Substitutions in a nanobody against a Lysinibacillus nitrite reductase

The starting design is a 118-residue nanobody, modelled with all three CDRs against a mostly helical patch of nitrite reductase from Lysinibacillus xylanilyticus. The structures and every change in binding described here are computed, not measured.

Target sequence, possibly a single domain of the enzyme: MDGRTALDTKKIDNNIKKLRMYPWFNELYDHKEHHRSFFANIKVRKYLESSLRVSRLLNNEREQKRFIRMLEEVAQVRNK

Starting nanobody: QVQLQESGGGLVQAGGSLRLSCAASGYTFSIYTMGWYRQAPGKEREFVAAISYLGSTKYADSVKGRFTISRDNAKNTVYLQMNSLKPEDTAVYYCAARSPGSPEFRYWGQGTQVTVSS

This is the structural model for those sequences.
Amino acid sequence: MDGRTALDTKKIDNNIKKLRMYPWFNELYDHKEHHRSFFANIKVRKYLESSLRVSRLLNNEREQKRFIRMLEEVAQVRNK
Amino acid sequence: QVQLQESGGGLVQAGGSLRLSCAASGYTFSIYTMGWYRQAPGKEREFVAAISYLGSTKYADSVKGRFTISRDNAKNTVYLQMNSLKPEDTAVYYCAARSPGSPEFRYWGQGTQVTVSS
């Protein structure tokens, strides 16, 4: 019942397009264990909807590390 | 901010092997792409090998099959195993790091001399 928060898919896709200009993100985006999460995982998509978090990903190494760990965590849950 | 310290250089006869190490200090080593470059006297610095934070490797054509790059994130260290060394491998070898969001290697070690005698 809490699926009522609609994601702005156009905003998310535009943010992904910006981030893919960076080799480290593009490698992560194309990684076979993580690729699906960019389309199918609500936590990842809500994260990428935020322009503030996306801006931090471009320039903040701690945020980059946190994002990579989040992807690893959601991939582990998916593999259960 | 990353600081890099190379070790393992020296004098070796052609056909021999050396293993270079690069110890990194810094907050975020595990997300860096690490690389090795070299500079021979009178030449420009050239790419040797790189390893991404996801473990993907890339090599200059001149070293493929002879050199192997690897990393140990628990020790914050990157390695270059150099086999079948040739006199033309003689150079100062530099460890380098590229942070996410940077198009170029920004952090460099001071270099370690490798000399291969015939």

Numbering runs sequentially along each chain, without an antibody scheme. In CDR1, I31 rests against the target's K65 and I68, and Y32 hydrogen-bonds to target E61. In CDR2, S52 bonds to target E27, Y53 lies against target W24 and I68, and L54 meets target E27, L28 and H31. CDR3 places S99 beside target E61 and P100 against target W24 and Q64. Each step modifies the best design so far, the incumbent.

The first step is P100->N, replacing the CDR3 proline that leans on target W24 and Q64. With this substitution, the modelled complex seems more tightly bound, and the variant becomes the incumbent. The asparagine stays against target W24 and adds a hydrogen bond to target Q64. In CDR1, Y27 picks up contact with target K65, and I31 with target Q64. The new bond may help, as may freeing the loop from proline's constraint.

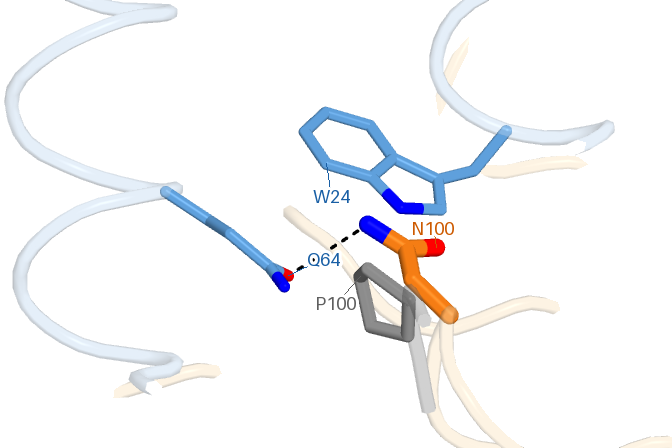
P100->N beside target W24 and Q64, with the old side chain gray, the new one orange and the target's residues blue. The close-ups each come from a single predicted structure, whose polar contacts are dashed; only those that persist from model to model count as bonds in the text.

Next is Y27->D in CDR1, where the tyrosine lies along target R62 and K65 and bonds to the latter through its own backbone. With the aspartate, the binder is predicted to bind about as before, so the incumbent stays. D27 keeps the backbone bond and forms a salt bridge with target R62, which plausibly offsets the lost ring packing.

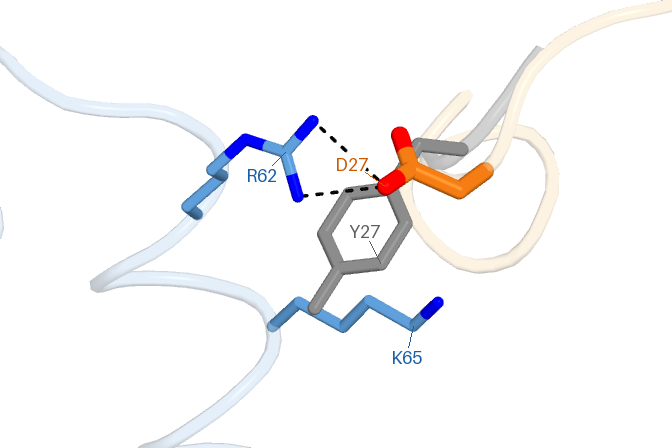
Y27->D with target R62 and K65.

Y27->F + Y32->L alters that same tyrosine along with the one that touches and hydrogen-bonds to target E61. Introduced into the incumbent, the pair produces a loss in predicted binding. The variant cannot be placed reliably, so its contacts are unknown. Leucine cannot make Y32's hydrogen bond, which is a possible cause, but the two substitutions are not separated.

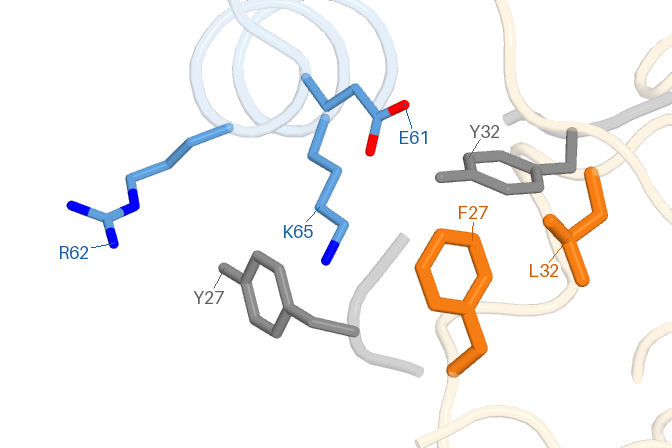
Y27->F + Y32->L with target E61, R62 and K65.

S30->F + L54->V enlarges a CDR1 serine that only grazes target K65 and shortens the CDR2 leucine lying against target E27, L28 and H31. Grafting the pair onto the incumbent greatly loosens its computed grip, and no dependable pose emerges. Valine may fall short of the leucine's partners, or phenylalanine may crowd the rim of the interface.

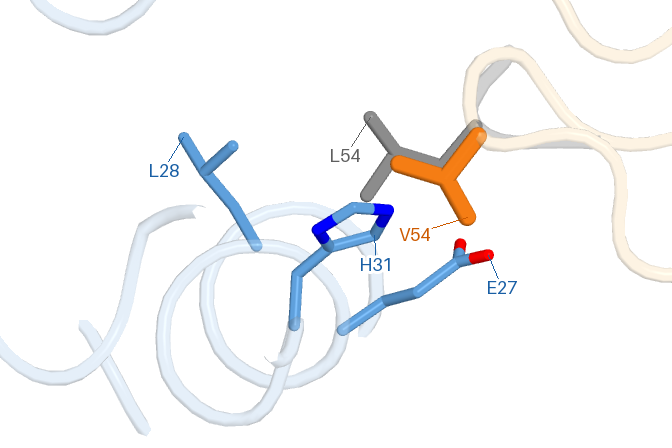
L54->V, overlaid on the earlier design's pose, with target E27, L28 and H31.

Y53->L + N100->L changes two neighbors of target W24. Binder Y53 bonds to that tryptophan's backbone and also touches target I68, while binder N100 bonds to target Q64. With both leucines, the modelled complex seems far more loosely bound, and its geometry is uncertain. Both side-chain hydrogen bonds are necessarily gone, along with an aromatic ring, but this step cannot say which loss matters.

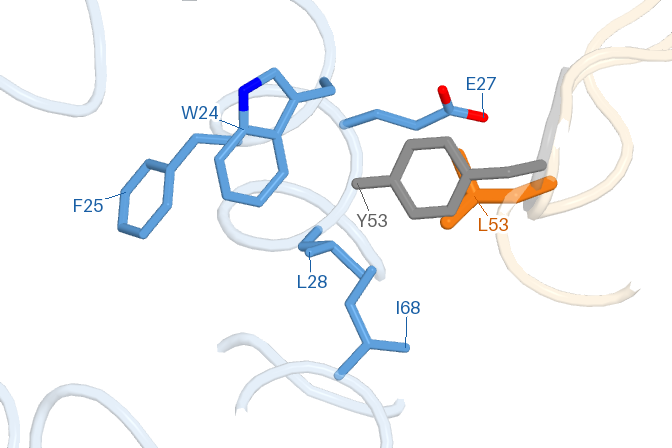
Y53->L with target W24, F25, E27, L28 and I68.

Y53->W + S56->A puts a larger ring in place of the tyrosine beside target W24 and I68, and trims a CDR2 serine that brushes target E27. With these substitutions, the binder is expected to bind far less avidly. There is no trustworthy pose to inspect. An indole could be too bulky, or unable to reproduce the bond to the target backbone, though the alanine's share is unresolved here.

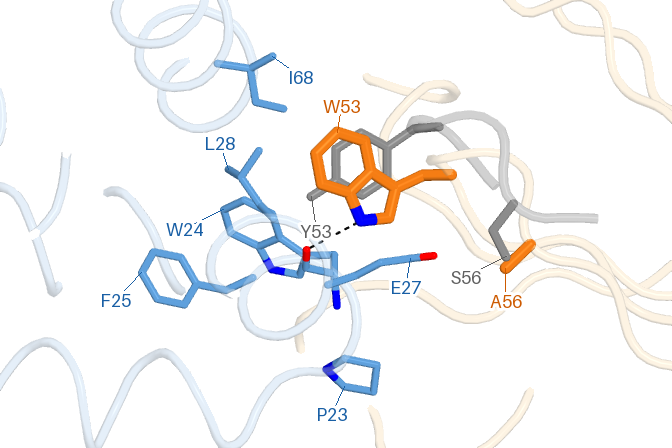
Y53->W + S56->A with target P23, W24, F25, E27, L28 and I68.

Y53->I changes only the tyrosine, with its packing against target W24 and I68 and its bond to the tryptophan's backbone. Introduced into the incumbent, it produces a large loss in predicted binding and leaves the placement unresolved. This time the loss belongs to position 53 alone. Hydrophobicity is apparently not enough, and the site probably needs a flat ring with a hydroxyl at its tip.

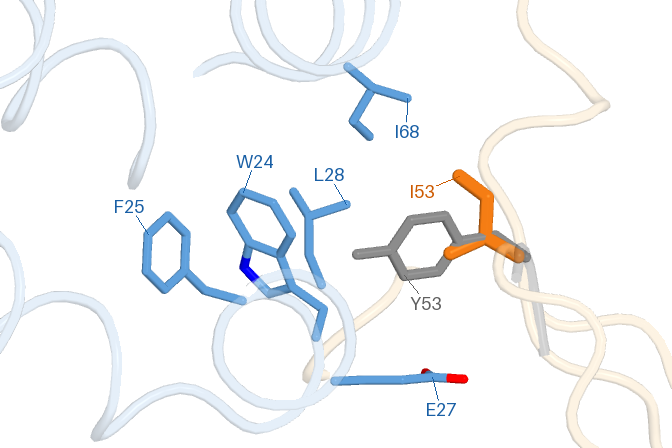
Y53->I, overlaid on the earlier design's pose, with target W24, F25, E27, L28 and I68.

N100->D turns the amide that touches target W24 and bonds to target Q64 into a carboxylate. Grafting it onto the incumbent sharply loosens the predicted grip, with no reliable structure. Since the shape hardly changes, charge is the likely problem. A carboxylate is costly to strip of water against a tryptophan, and target E61 on the same patch may repel it.

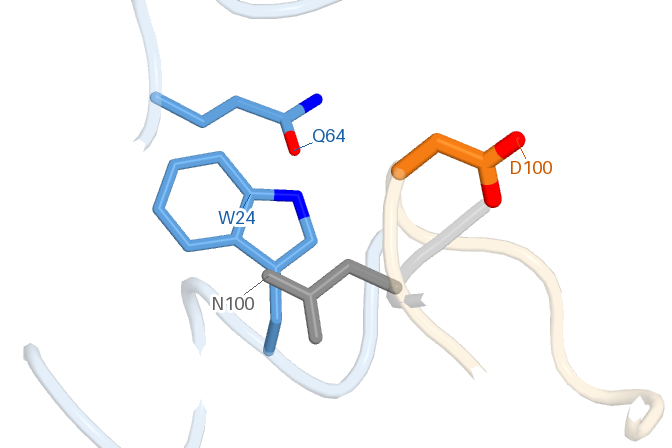
N100->D with target W24 and Q64.

Y32->R replaces the CDR1 tyrosine that rests on and bonds to target E61. With arginine there, the computed complex seems much more loosely bound, and no contacts can be assigned. Opposite charges do not guarantee a useful salt bridge: the long, flexible arginine may be unable to sit where the ring does.

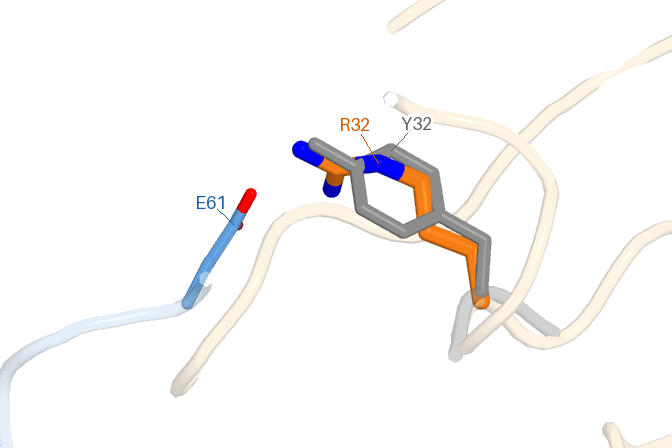
Y32->R, overlaid on the earlier design's pose, with target E61.

S52->L removes the small CDR2 side chain that hydrogen-bonds to target E27. With this substitution, the prediction is that the binder may well bind less avidly. The pose is uncertain, but leucine has no hydroxyl to offer and probably pushes nonpolar bulk against the carboxylate.

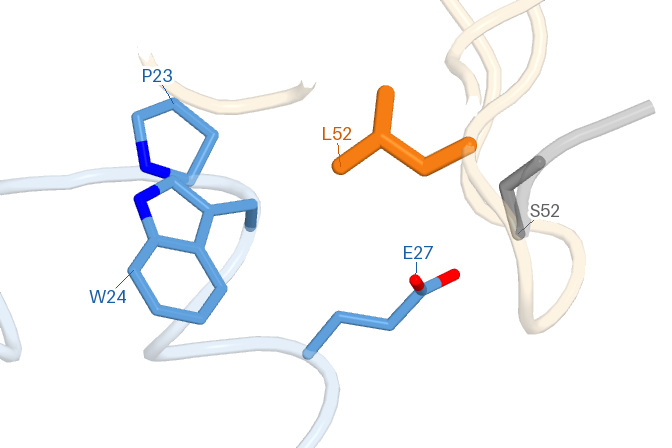
S52->L with target P23, W24 and E27.

T28->R + Y32->F replaces two CDR1 residues that each touch and hydrogen-bond to target E61. Introduced into the incumbent, they produce a large loss in computed binding, without a credible pose. Removing both hydroxyls may leave the glutamate poorly satisfied, or the arginine may not fit. Neither substitution can be singled out.

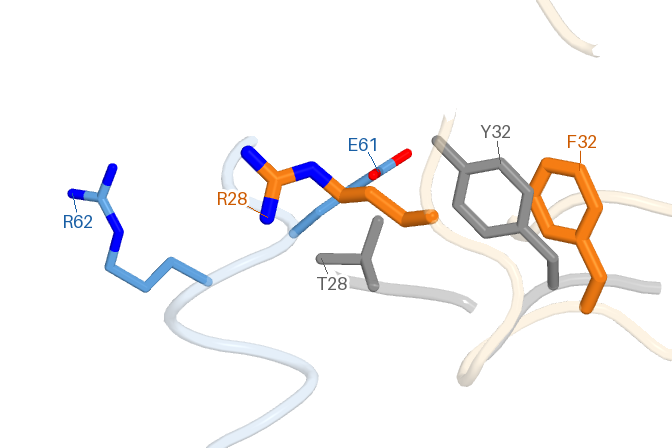
T28->R + Y32->F with target E61 and R62.

G101->M adds a side chain at a CDR3 position that has no consistent contact with the target. Grafting it onto the incumbent improves the predicted grip, and it is carried forward alongside N100. The methionine reaches target N59 and E61, so the gain probably comes from covering surface that glycine leaves unused.

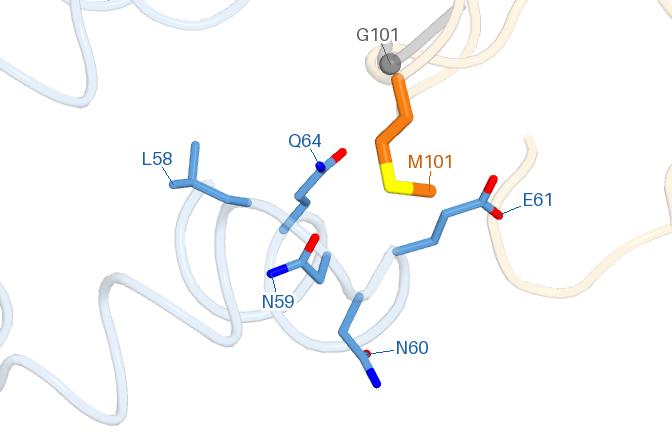
G101->M with target L58, N59, N60, E61 and Q64.

S99->T + N100->L changes the two preceding residues. The serine by now only skims target E61, while the asparagine touches target W24 and bonds to target Q64. With the pair, the modelled complex seems more tightly bound, and this becomes the incumbent. T99 remains marginal, and L100 lies against target W24 and Q64 without the hydrogen bond. Binder M101 leaves target N59 and E61 for target Y22, W24 and L58, and binder I31 loses touch with target Q64. A hydrophobic cluster around the tryptophan may explain the gain, though this step alone credits neither substitution.

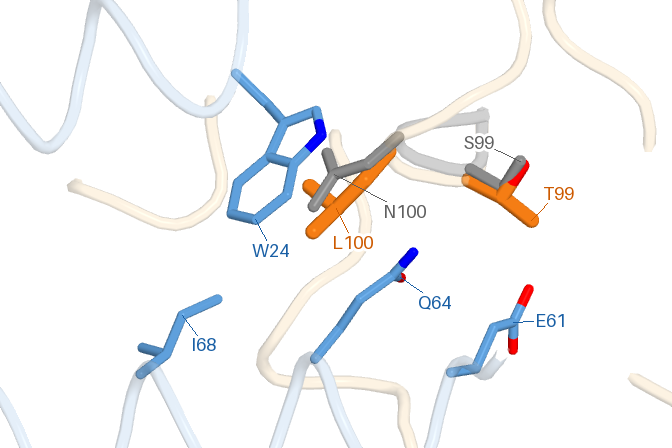
S99->T + N100->L with target W24, E61, Q64 and I68.

L100->N puts asparagine back in place of the leucine against target W24 and Q64. With this reversal, the binder is predicted to bind less avidly, so leucine stays. The bond to target Q64 returns, as does binder I31's contact with that residue, but binder M101 loses target W24. In this setting, nonpolar packing by L100 and M101 together appears to be worth more than the hydrogen bond.

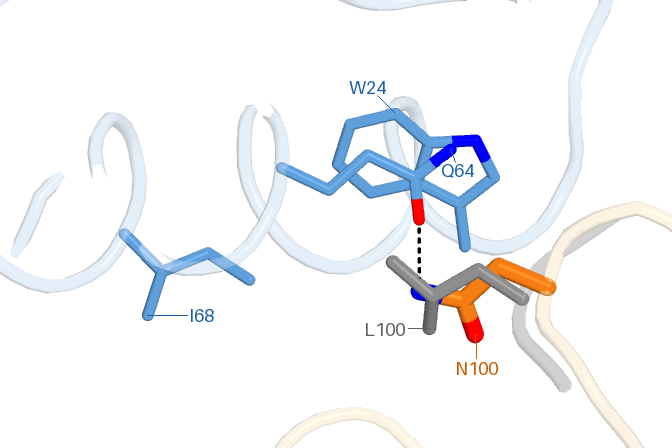
L100->N with target W24, Q64 and I68.

T99->S reverses the other half of the pair, at a residue that scarcely reaches target E61. Introduced into the incumbent, it produces essentially no net change in predicted binding, and T99 is retained. Serine is just as peripheral, although binder I31 regains contact with target Q64. Together, the two reversals point to L100 as the source of the pair's gain.

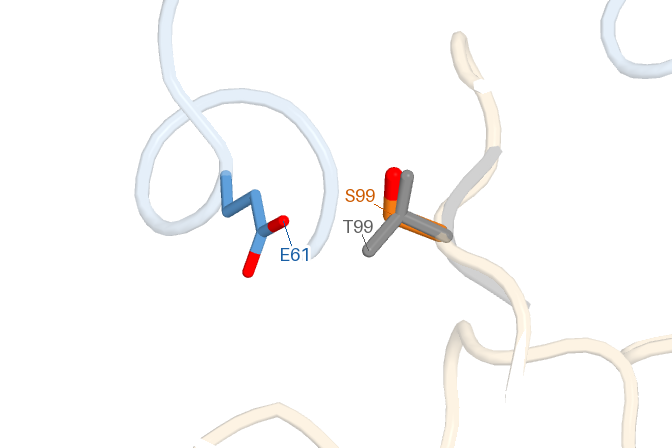
T99->S with target E61.

M101->F replaces the methionine nestled among target Y22, W24 and L58. Grafting phenylalanine onto the incumbent greatly loosens its computed grip, and the binder no longer has a well-defined placement. A flexible, unbranched chain can presumably follow this surface where a rigid ring cannot.

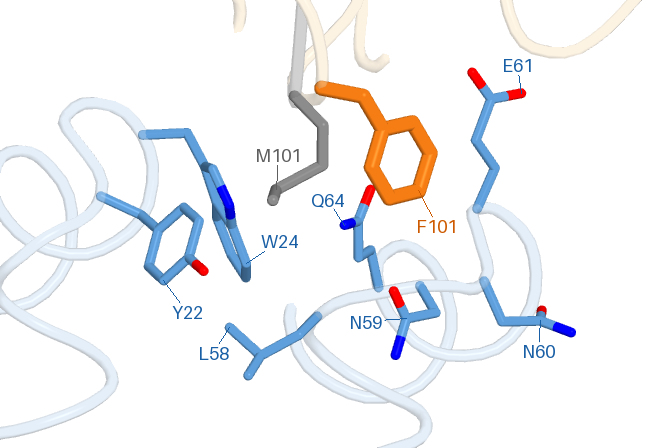
M101->F with target Y22, W24, L58, N59, N60, E61 and Q64.

S56->A, now on its own, trims the CDR2 serine at the edge of target E27. With alanine, the modelled complex seems about as tightly bound, and the incumbent stands. A56 makes the same glancing contact, so the hydroxyl looks dispensable. That suggests the tryptophan caused the loss with Y53->W + S56->A, although CDR3 has changed since then.

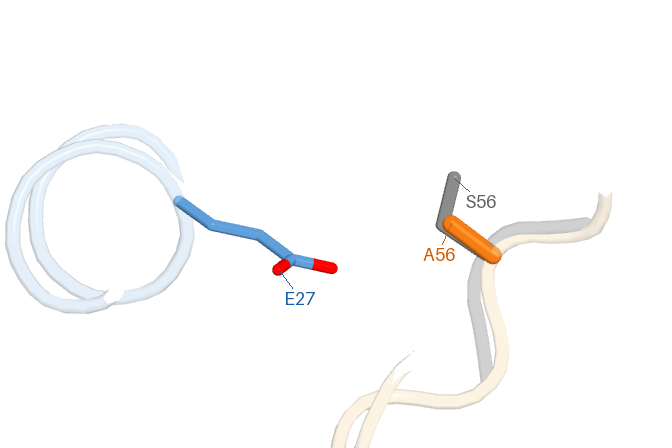
S56->A with target E27.

The best design overall differs from the start by S99->T + P100->L + G101->M. It is predicted to bind far better than the starting nanobody, with moderate confidence in the modelled interface.

Its sequence: QVQLQESGGGLVQAGGSLRLSCAASGYTFSIYTMGWYRQAPGKEREFVAAISYLGSTKYADSVKGRFTISRDNAKNTVYLQMNSLKPEDTAVYYCAARTLMSPEFRYWGQGTQVTVSS

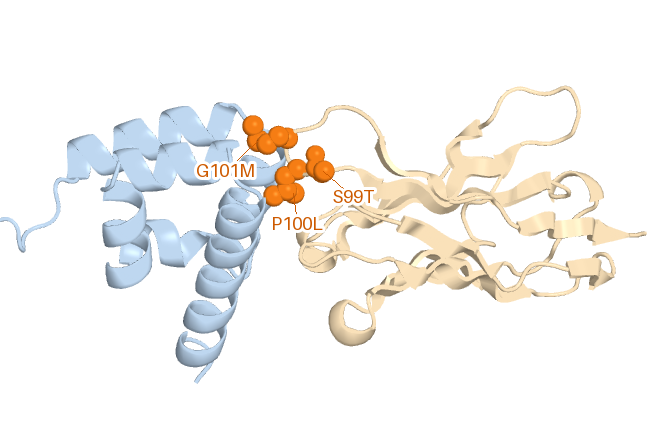
The whole final complex, with the target pale blue, the binder pale orange and the side chains that differ from the start as orange spheres.

The predictions favor a binder that encloses target W24 while keeping its polar contacts on either side. From CDR2, that means tyrosine at 53, packing against the tryptophan and bonding to its backbone. From CDR3, it means leucine at 100 and a flexible methionine at 101 that extends the nonpolar contact to target Y22 and L58. A small hydrogen-bonding residue at 52 suits target E27. The favored design also keeps T28 and Y32 bonded to target E61, and I31 and L54 packed against the helices, though of these only Y32 is tested alone. Binder positions 56 and 99 tolerate the small changes tried, and 27 accepts aspartate beside target R62. The predictions argue against replacing Y53, and against a negative charge at 100, a rigid ring at 101, nonpolar bulk at 52 or arginine at 32.